The starting design is an 86-residue helical minibinder set against HPr, a phosphocarrier protein from Bacillaceae.

Target sequence: MEIQKSFCVREGNFNVQNILELIQLNSSFDCEVYVKKLDKLINAKSILGTMNLFIYLRSGEEFTMILNGEDAEYAEKQITKFFEKHMSVTSTLFMG

Starting binder: DEEFSKETQIIYIKTLIEFYEFLEKILEDGEGYEERFEEFIEKYDDPDREDAREFLEEYKETDKEEFKEFVEEIIEELKEFLEELQ

In silico complex, binder last:
Amino acid sequence: MEIQKSFCVREGNFNVQNILELIQLNSSFDCEVYVKKLDKLINAKSILGTMNLFIYLRSGEEFTMILNGEDAEYAEKQITKFFEKHMSVTSTLFMG
Amino acid sequence: DEEFSKETQIIYIKTLIEFYEFLEKILEDGEGYEERFEEFIEKYDDPDREDAREFLEEYKETDKEEFKEFVEEIIEELKEFLEELQ
């Protein structure tokens, strides 16, 4: 099962601690977890790729999480909750 | 809230500090750094190795002083978080 969900950065920058927690969260799922931004596709379980992509993100930039596997629905819910609770990111189409 | 494994976080942080400090070092060297970079990232598996290469390409298109300040901020944040975990 494949799920794609888009997000938009609301304010400021991601901090290092939140990105590390995101990487660990992504790594806890059985499904594949990817992040797409423009033409780049990054394995979101990668420490270097995920840190380098997210630490650059600025207000108004968008990215898409791509989840592929049996636990993709569970992962999508956990990742969305993580973004809304711990990072300045909202689900799709927010133009704040 | 969710508590992530301290041991895993420490490993991640040390890996990232090592990477960014190496980048900062090769920025100061100027030329000939690409071969050293490839030797350095040899210890990584994909996807981290390929992602490291992509980051170096972004560096080449970024103002050198802005990139250095960016990397130094990341290193400082990583070291602060490492201190909190220990």
């Amino acid at each position: 099962m494949e799920i794609q969900k888009s997000f938009c950065v609301r304010e400021g920058n991601f901090n290092v601690q939140n990105i590390l927690e995101l990487i660990q969260l992504n790594s806890s799922f059985d499904c594949e977890v990817y992040v797409k931004k423009l033409d780049k596709l990054i394995n979101a379980k990668s420490i270097l790729g995920t840190m380098n992509l997210f630490i650059y993100l600025r207000s108004g930039e968008e990215f898409t999480m791509i989840l592929n596997g049996e636990d993709a629905e569970y992962a999508e819910k956990q990742i969305t909750k993580f973004f809304e609770k711990h990072m300045s990111v909202t689900s799709t189409l927010f133009m704040g | 809230d969710e508590e992530f494994s301290k041991e895993t976080q420490i490993i991640y942080i040390k890996t990232l500090i090592e990477f960014y400090e190496f980048l900062e070092k090769i920025l100061e060297d100027g030329e000939g750094y690409e071969e050293r970079f490839e030797e350095f990232i040899e210890k990584y598996d994909d996807p981290d190795r390929e992602d490291a290469r992509e980051f170096l390409e972004e560096y080449k298109e970024t103002d050198k002083e802005e990139f250095k300040e960016f990397v130094e901020e990341i290193i400082e944040e990583l070291k602060e978080f490492l201190e909190e975990l220990q």

The binder's first helix lays Y12, L16 and F19 across a hydrophobic patch formed by the target's L20, I23, I47, L48 and M51. Binder D48 and D51 hydrogen-bond to target S46, and the fourth helix covers target V16, I55 and Y56. Every structure and binding outcome here is computed rather than measured. Each variant is compared with the parent, the best design so far. Residues are the binder's unless marked as the target's.

Q: What do D1N, Y12G and F55L do together? D1 has no lasting contact, Y12 lies against target L20, I23 and I47, and F55 against target N52 and Y56.

A: Predicted affinity falls, and the binder can no longer be placed reliably. Losing two aromatic rings from the interface is a plausible cause, though glycine could also loosen the first helix.

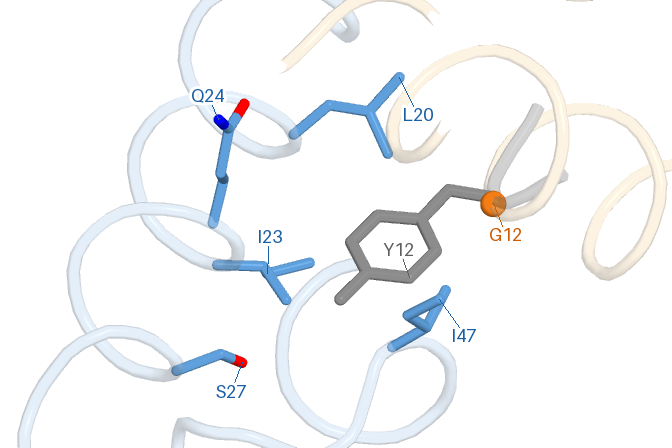
Y12G beside target L20, I23 and I47, with the old side chain gray, the new one orange and the target's residues blue. Each close-up shows one of several predicted models, with close polar atoms joined by dashes; some don't hold up in repeat predictions, and the text doesn't count them.

Q: How about Q9L with E73Y? Q9 only grazes target E21 and Q24, and E73 holds no contact.

A: The predicted effect is positive, and this variant becomes the parent. L9 settles against target L20, while Y73 stays clear of the target. Leucine probably extends the hydrophobic patch, though the two changes aren't tested apart.

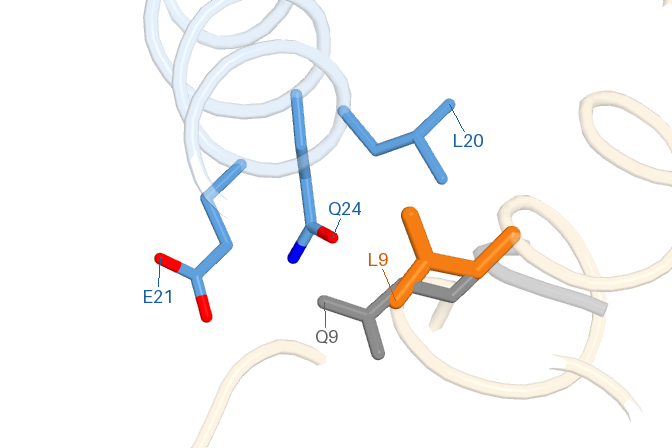
Q9L with target L20, E21 and Q24.

Q: What happens with S5N and I74M? S5 brushes target Q24, and I74 rests on target I55.

A: Predicted affinity rises, so both changes are kept. The backbone of N5 hydrogen-bonds to target Q24, and M74 reaches target V16 and M51 as well as I55. Methionine's longer, flexible chain may fill space that branched isoleucine cannot.

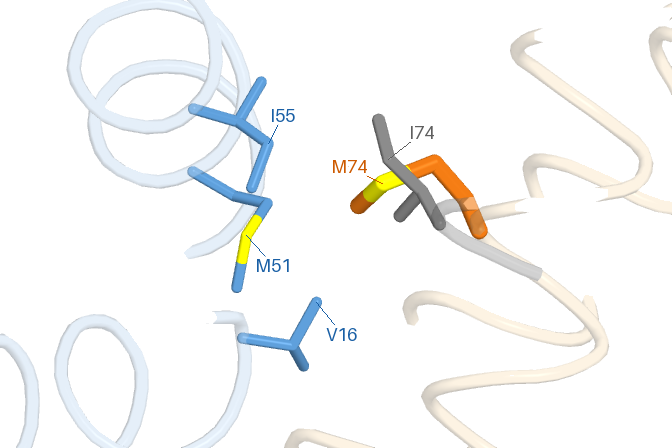
I74M among target V16, M51 and I55.

Q: What of E2Q and F4H? E2 makes no regular contact, while F4 leans on target E21, Q24 and F82.

A: The pair is predicted to be neutral, and the parent stays. Neither new residue engages the target, and N5 now nestles against target Q24. The F4 contacts appear dispensable here.

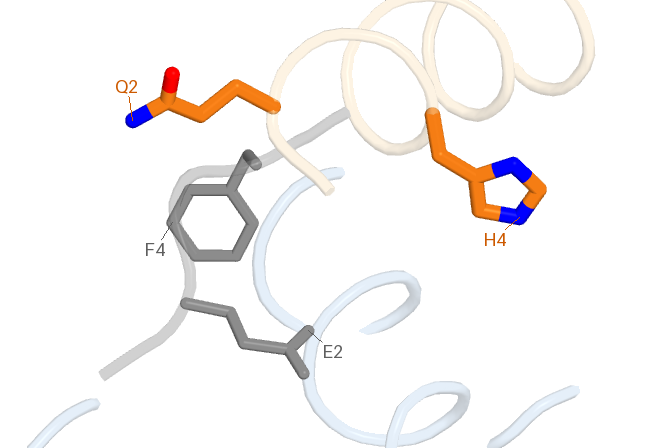
F4H and E2Q, with the old binder overlaid on the new pose and no target residue near enough to draw.

Q: Next, what about Y12W, F70K and F81A? Y12 covers target L20, I23, Q24 and I47, F70 meets target I55 and Y56, and F81 meets target Q17 and L20.

A: This combination is predicted to be beneficial and is the new parent. W12 covers the same residues with a larger ring. K70 lies along target Y56 and hydrogen-bonds to it through its own backbone, while A81 touches target V16. Y73 and M74 also reach target Y56, so shedding two phenylalanines may let the fourth helix seat better.

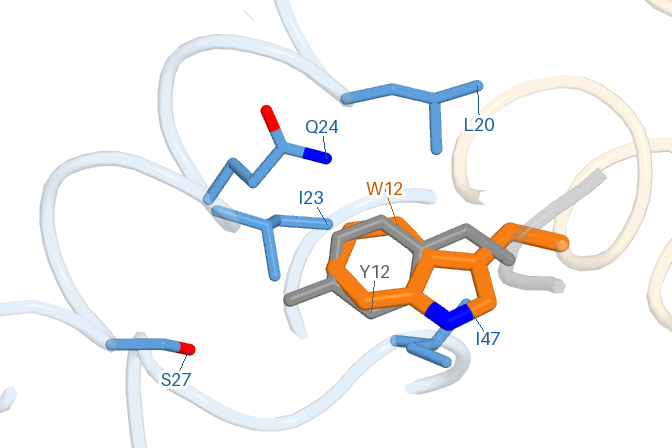
Y12W against target L20, I23, Q24 and I47.

Q: How do D1V, D48S and D51F fare? D1 is free of the target. D48 sits by target S46 and hydrogen-bonds to the backbone of target I47 and L48, while D51 bonds to target S46 and the backbone of G49.

A: Predicted affinity falls. V1 remains free, S48 touches only target L48, and F51 contacts target I42, L48, G49 and N52. Carboxylates suit exposed hydroxyl and backbone NH groups, and the added nonpolar contact apparently doesn't repay the lost bonds.

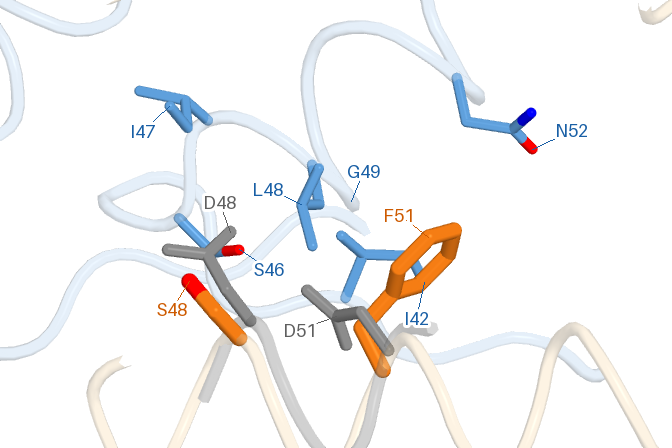
D51F and D48S around target I42, S46, I47, L48, G49 and N52.

Q: What follows from F4Y and K70T? F4 lies against target E21, Q24 and F82, and K70 has both its side-chain contact and its backbone bond with target Y56.

A: The predicted effect is strongly negative. Y4 leaves the target, T70 touches target Y56 without the bond, and M74 loses that tyrosine. Since H4 also let go at no evident cost, suspicion leans toward K70T.

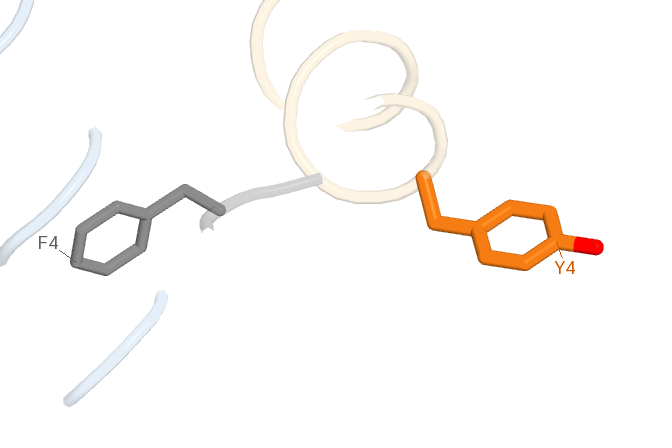
F4Y, with the old binder superposed on the new pose and no target residue close enough to show.

Q: And T8S with L16A? T8 skims target Q24, while L16 sits among target I47, L48 and M51.

A: Predicted affinity drops sharply. S8 has no lasting contact, and A16 hardly reaches target I47 and L48. Trimming leucine to a methyl group likely leaves a hollow in the middle of the hydrophobic interface.

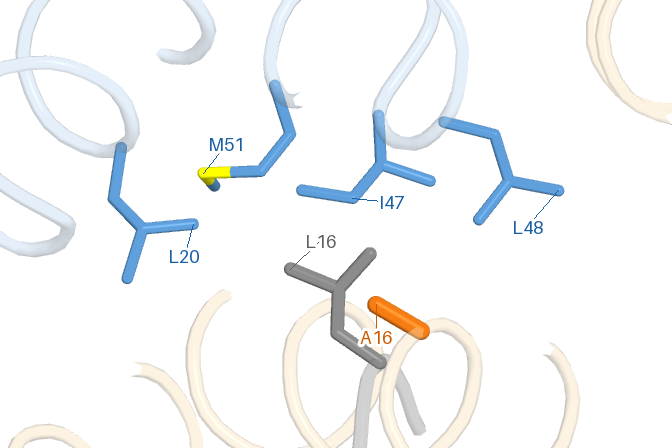
L16A with target L20, I47, L48 and M51.

Q: What comes of Y20R, A52H and Y59F? Y20 hydrogen-bonds to target N52, A52 just reaches target L48, and Y59 has no regular target partner.

A: The set is predicted to be highly deleterious, and no dependable pose emerges. Histidine may crowd target L48, or arginine may bring charge too near the hydrophobic patch, but without a pose these are guesses.

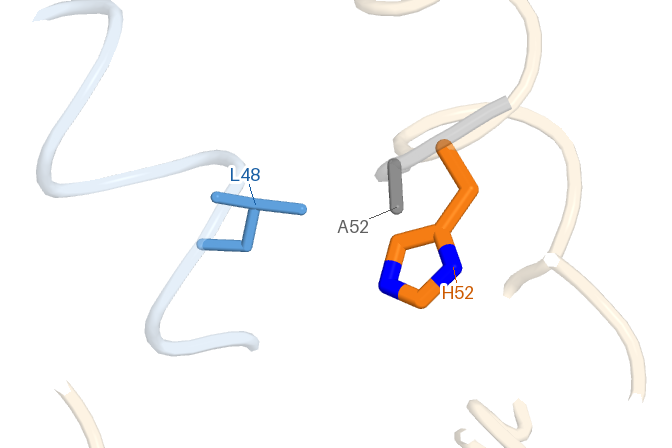
A52H next to target L48.

Q: Where do Y20T, K70Y and M74S lead? Y20 bonds to target N52, K70 engages target Y56, and M74 spans target M51, I55 and Y56.

A: Predicted affinity falls steeply. Y70 preserves the lysine's contacts, but T20 loses the target and S74 only skims target I55 and Y56. The two small polar side chains probably leave the interface underfilled.

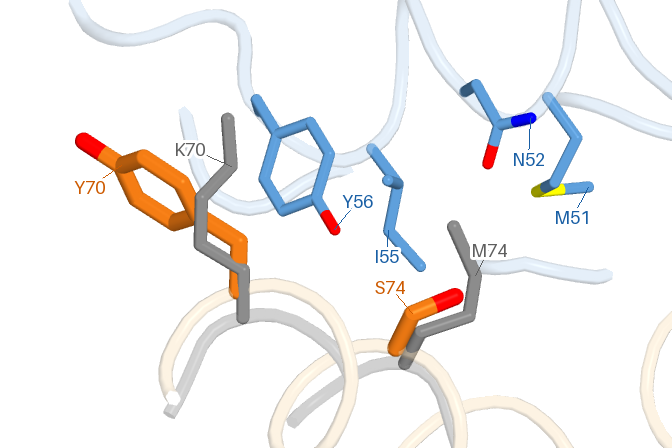
M74S and K70Y facing target M51, N52, I55 and Y56.

Q: What about Y20I and L85D? Y20 has its bond to target N52, and L85 grazes target Q17.

A: The predicted effect is negative. I20 doesn't engage the target, and D85 still only grazes target Q17. Isoleucine lacks tyrosine's reach and hydroxyl, which may matter, though aspartate is also a poorer helix former than leucine.

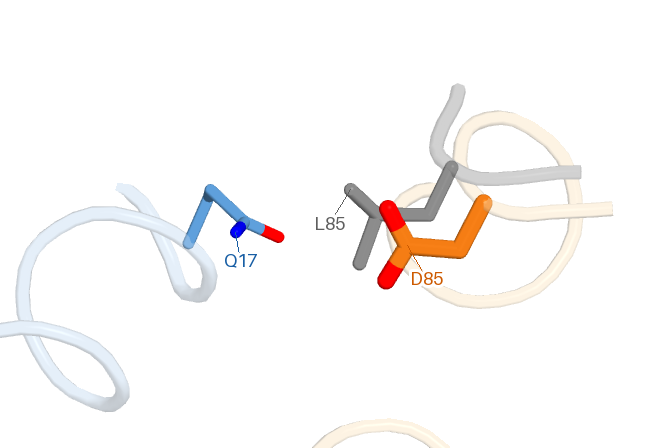
L85D near target Q17.

Q: How does the binder take D51P, E58D and A81L? D51 bonds to target S46 and G49, E58 is loosely near target K40, and A81 touches target V16.

A: Predicted affinity declines. D58 forms a salt bridge with target K40, and L81 trades target V16 for Q17. P51 touches target I42 and G49 but cannot replace the aspartate's hydrogen bonds, a likely cost even though D46 steps in at target S46.

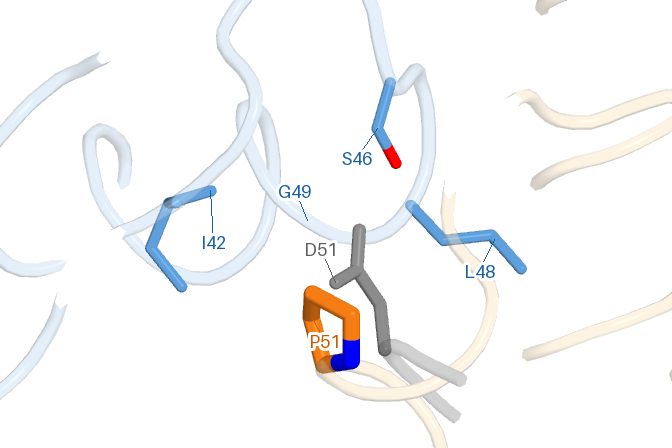
D51P with target I42, S46, L48 and G49.

Q: What do M74Y and E77D bring? M74 contacts target M51, I55 and Y56, and E77 brushes target V16.

A: They are predicted to be strongly deleterious. Both new residues touch target V16, and Y74 keeps target I55 but loses M51 and Y56. A rigid ring may fit this spot less well than a flexible methionine.

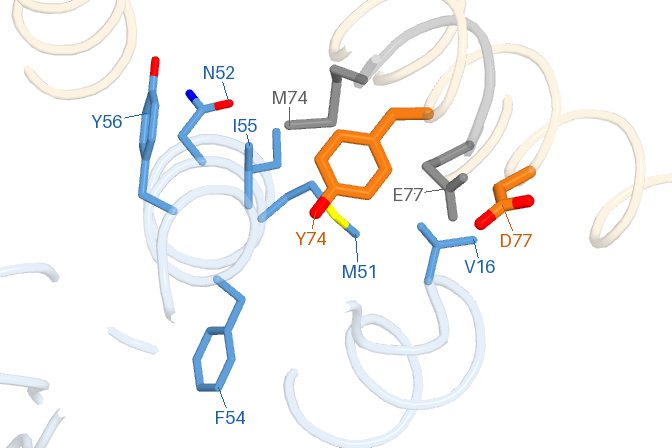
M74Y and E77D near target V16, M51, I55 and Y56.

Q: How about E58M and Y59F? E58 makes glancing contact with target K40, and Y59 holds none.

A: Predicted affinity falls a long way. Neither new residue engages the target, and W12 loses target L20. Removing a negative charge near the target's lysine may contribute, but the local contacts don't explain so large a drop.

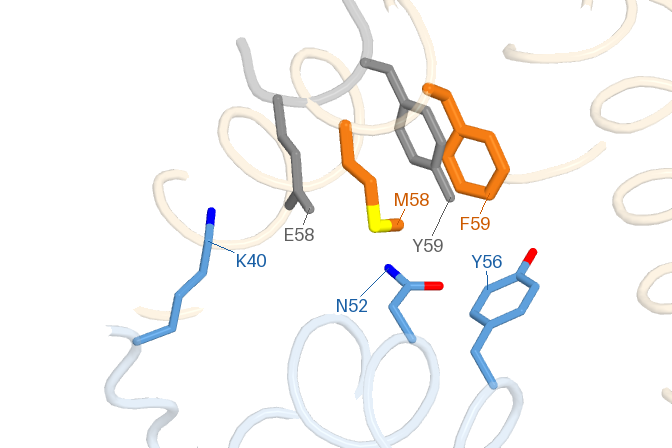
E58M and Y59F with target K40, N52 and Y56.

Q: What happens with D51Y and K70R? D51 hydrogen-bonds to target S46 and G49, and K70 lies along target Y56.

A: The predicted effect is negative. R70 keeps the lysine's contacts. Y51 touches target I42, L48, G49 and N52 and bonds to N52, but gives up the aspartate's bonds. As with phenylalanine and proline, that loss seems the likeliest cause.

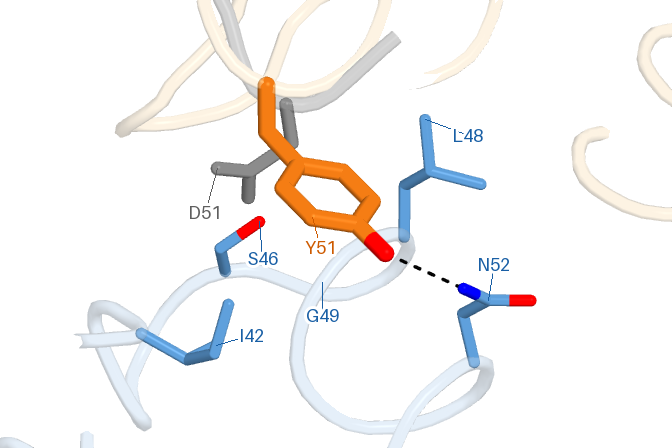
D51Y among target I42, S46, L48, G49 and N52.

Q: What of W12Y, I13F and Y73V? W12 covers target L20, I23, Q24 and I47, I13 meets target V16 and L20, and Y73 rests on target Y56.

A: Predicted affinity goes down. Y12 keeps the same partners and F13 adds target Q17, but V73 leaves target Y56. M74 loses that tyrosine too, and K70 its bond to it. A looser hold there may be responsible, as may the smaller ring at 12.

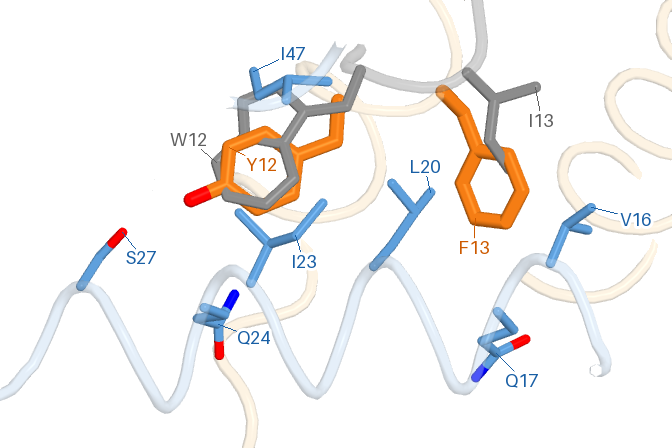
W12Y and I13F against target V16, Q17, L20, I23, Q24 and I47.

Q: And F4L with Y59F? F4 contacts target E21, Q24 and F82, while Y59 stays off the target.

A: This pair is predicted to be deleterious. Neither new residue holds a contact, and N5 loses its bond to target Q24. Every variant containing Y59F has lost ground, so that hydroxyl might support the binder's own fold, but the change is never tested alone.

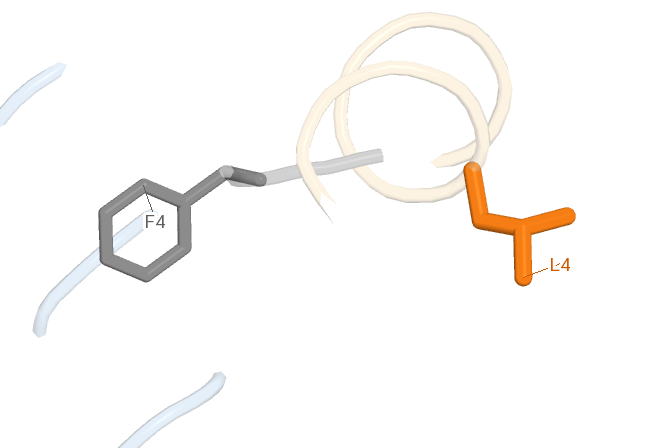
F4L, with the old binder laid over the new pose and no target residue within drawing range.

Q: How do Y44F, D48A and M74I fare? Y44 touches target L48, D48 bonds to the backbone of target I47 and L48, and M74 spans target M51, I55 and Y56.

A: Predicted affinity falls heavily. F44 keeps its contact, but A48 loses the hydrogen bonds and I74 retains only target I55. Two parts of the interface thin out at once, and either could account for the fall.

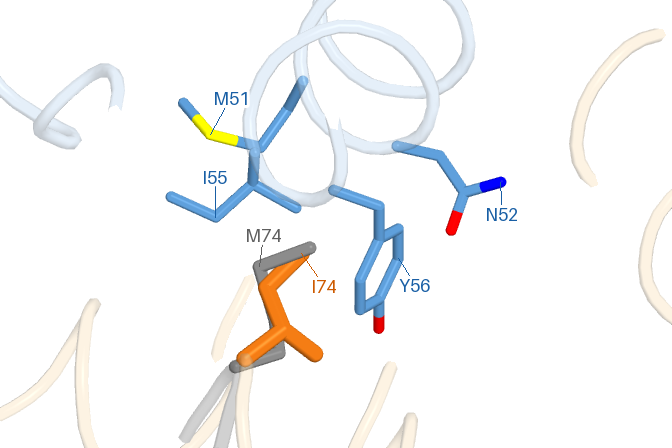
M74I with target M51, N52, I55 and Y56.

Q: What do I13A, E18A and P47I do? I13 contacts target V16 and L20, E18 has no target partner, and P47 sits against target N43 and S46.

A: Predicted affinity rises, and all three are carried forward. A13 only grazes target L20, A18 stays clear, and I47 brushes target L48. T15 gains target I47 and Y20 gains target L48, while D48 loses its bond to target I47. The contacts offer no clear explanation, though alanine may steady the first helix.

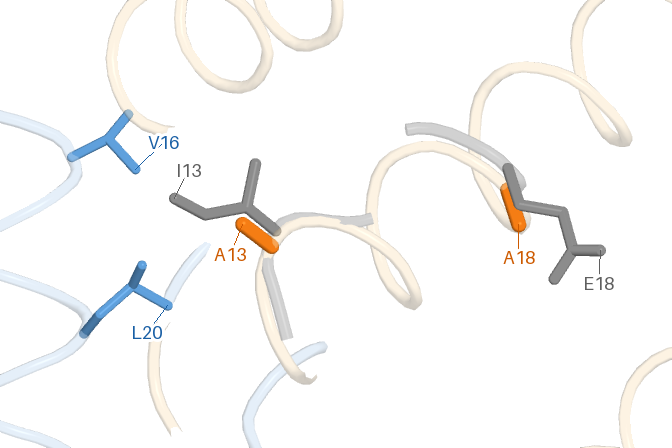
I13A and E18A with target V16 and L20.

That variant is the best overall, with a confidently modelled interface and much better predicted binding than the start. It carries S5N, Q9L, Y12W, I13A, E18A, P47I, F70K, E73Y, I74M and F81A.

Final binder: DEEFNKETLIIWAKTLIAFYEFLEKILEDGEGYEERFEEFIEKYDDIDREDAREFLEEYKETDKEEFKEKVEYMIEELKEALEELQ

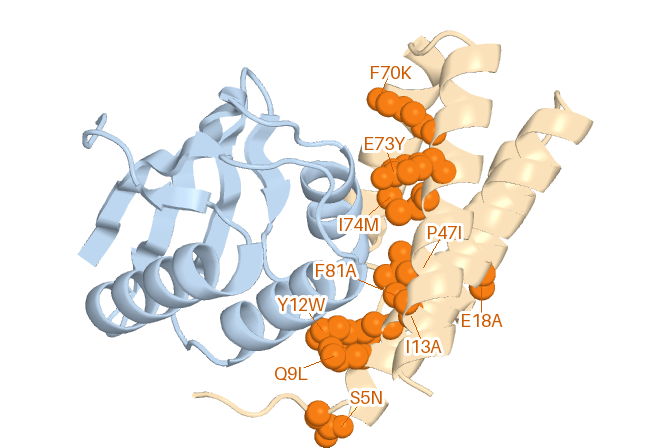
The final complex, with the target pale blue, the binder pale orange and side chains that differ from the start as orange spheres.

So what does this target want? Most changes come in groups, so single-position lessons are inferences. The predictions favor a hydrophobic first helix over target L20, I23, I47, L48 and M51, with leucine at 9 and 16, a large aromatic at 12 and tyrosine at 20. They favor flexible methionine at 74 against target M51, I55 and Y56, with K70 and Y73 helping to hold that tyrosine. At the polar edge they favor aspartate at 51 for target S46 and an acidic residue at 58 near target K40. D48 also looks worth keeping, although its contacts fade in the final model.

The predictions argue against tiny side chains at 12 and 16, against serine, isoleucine or tyrosine at 74, and against trading D51 for a ring. Added bulk is no goal in itself: alanine serves at 13 and 81 in the design with the best predicted affinity.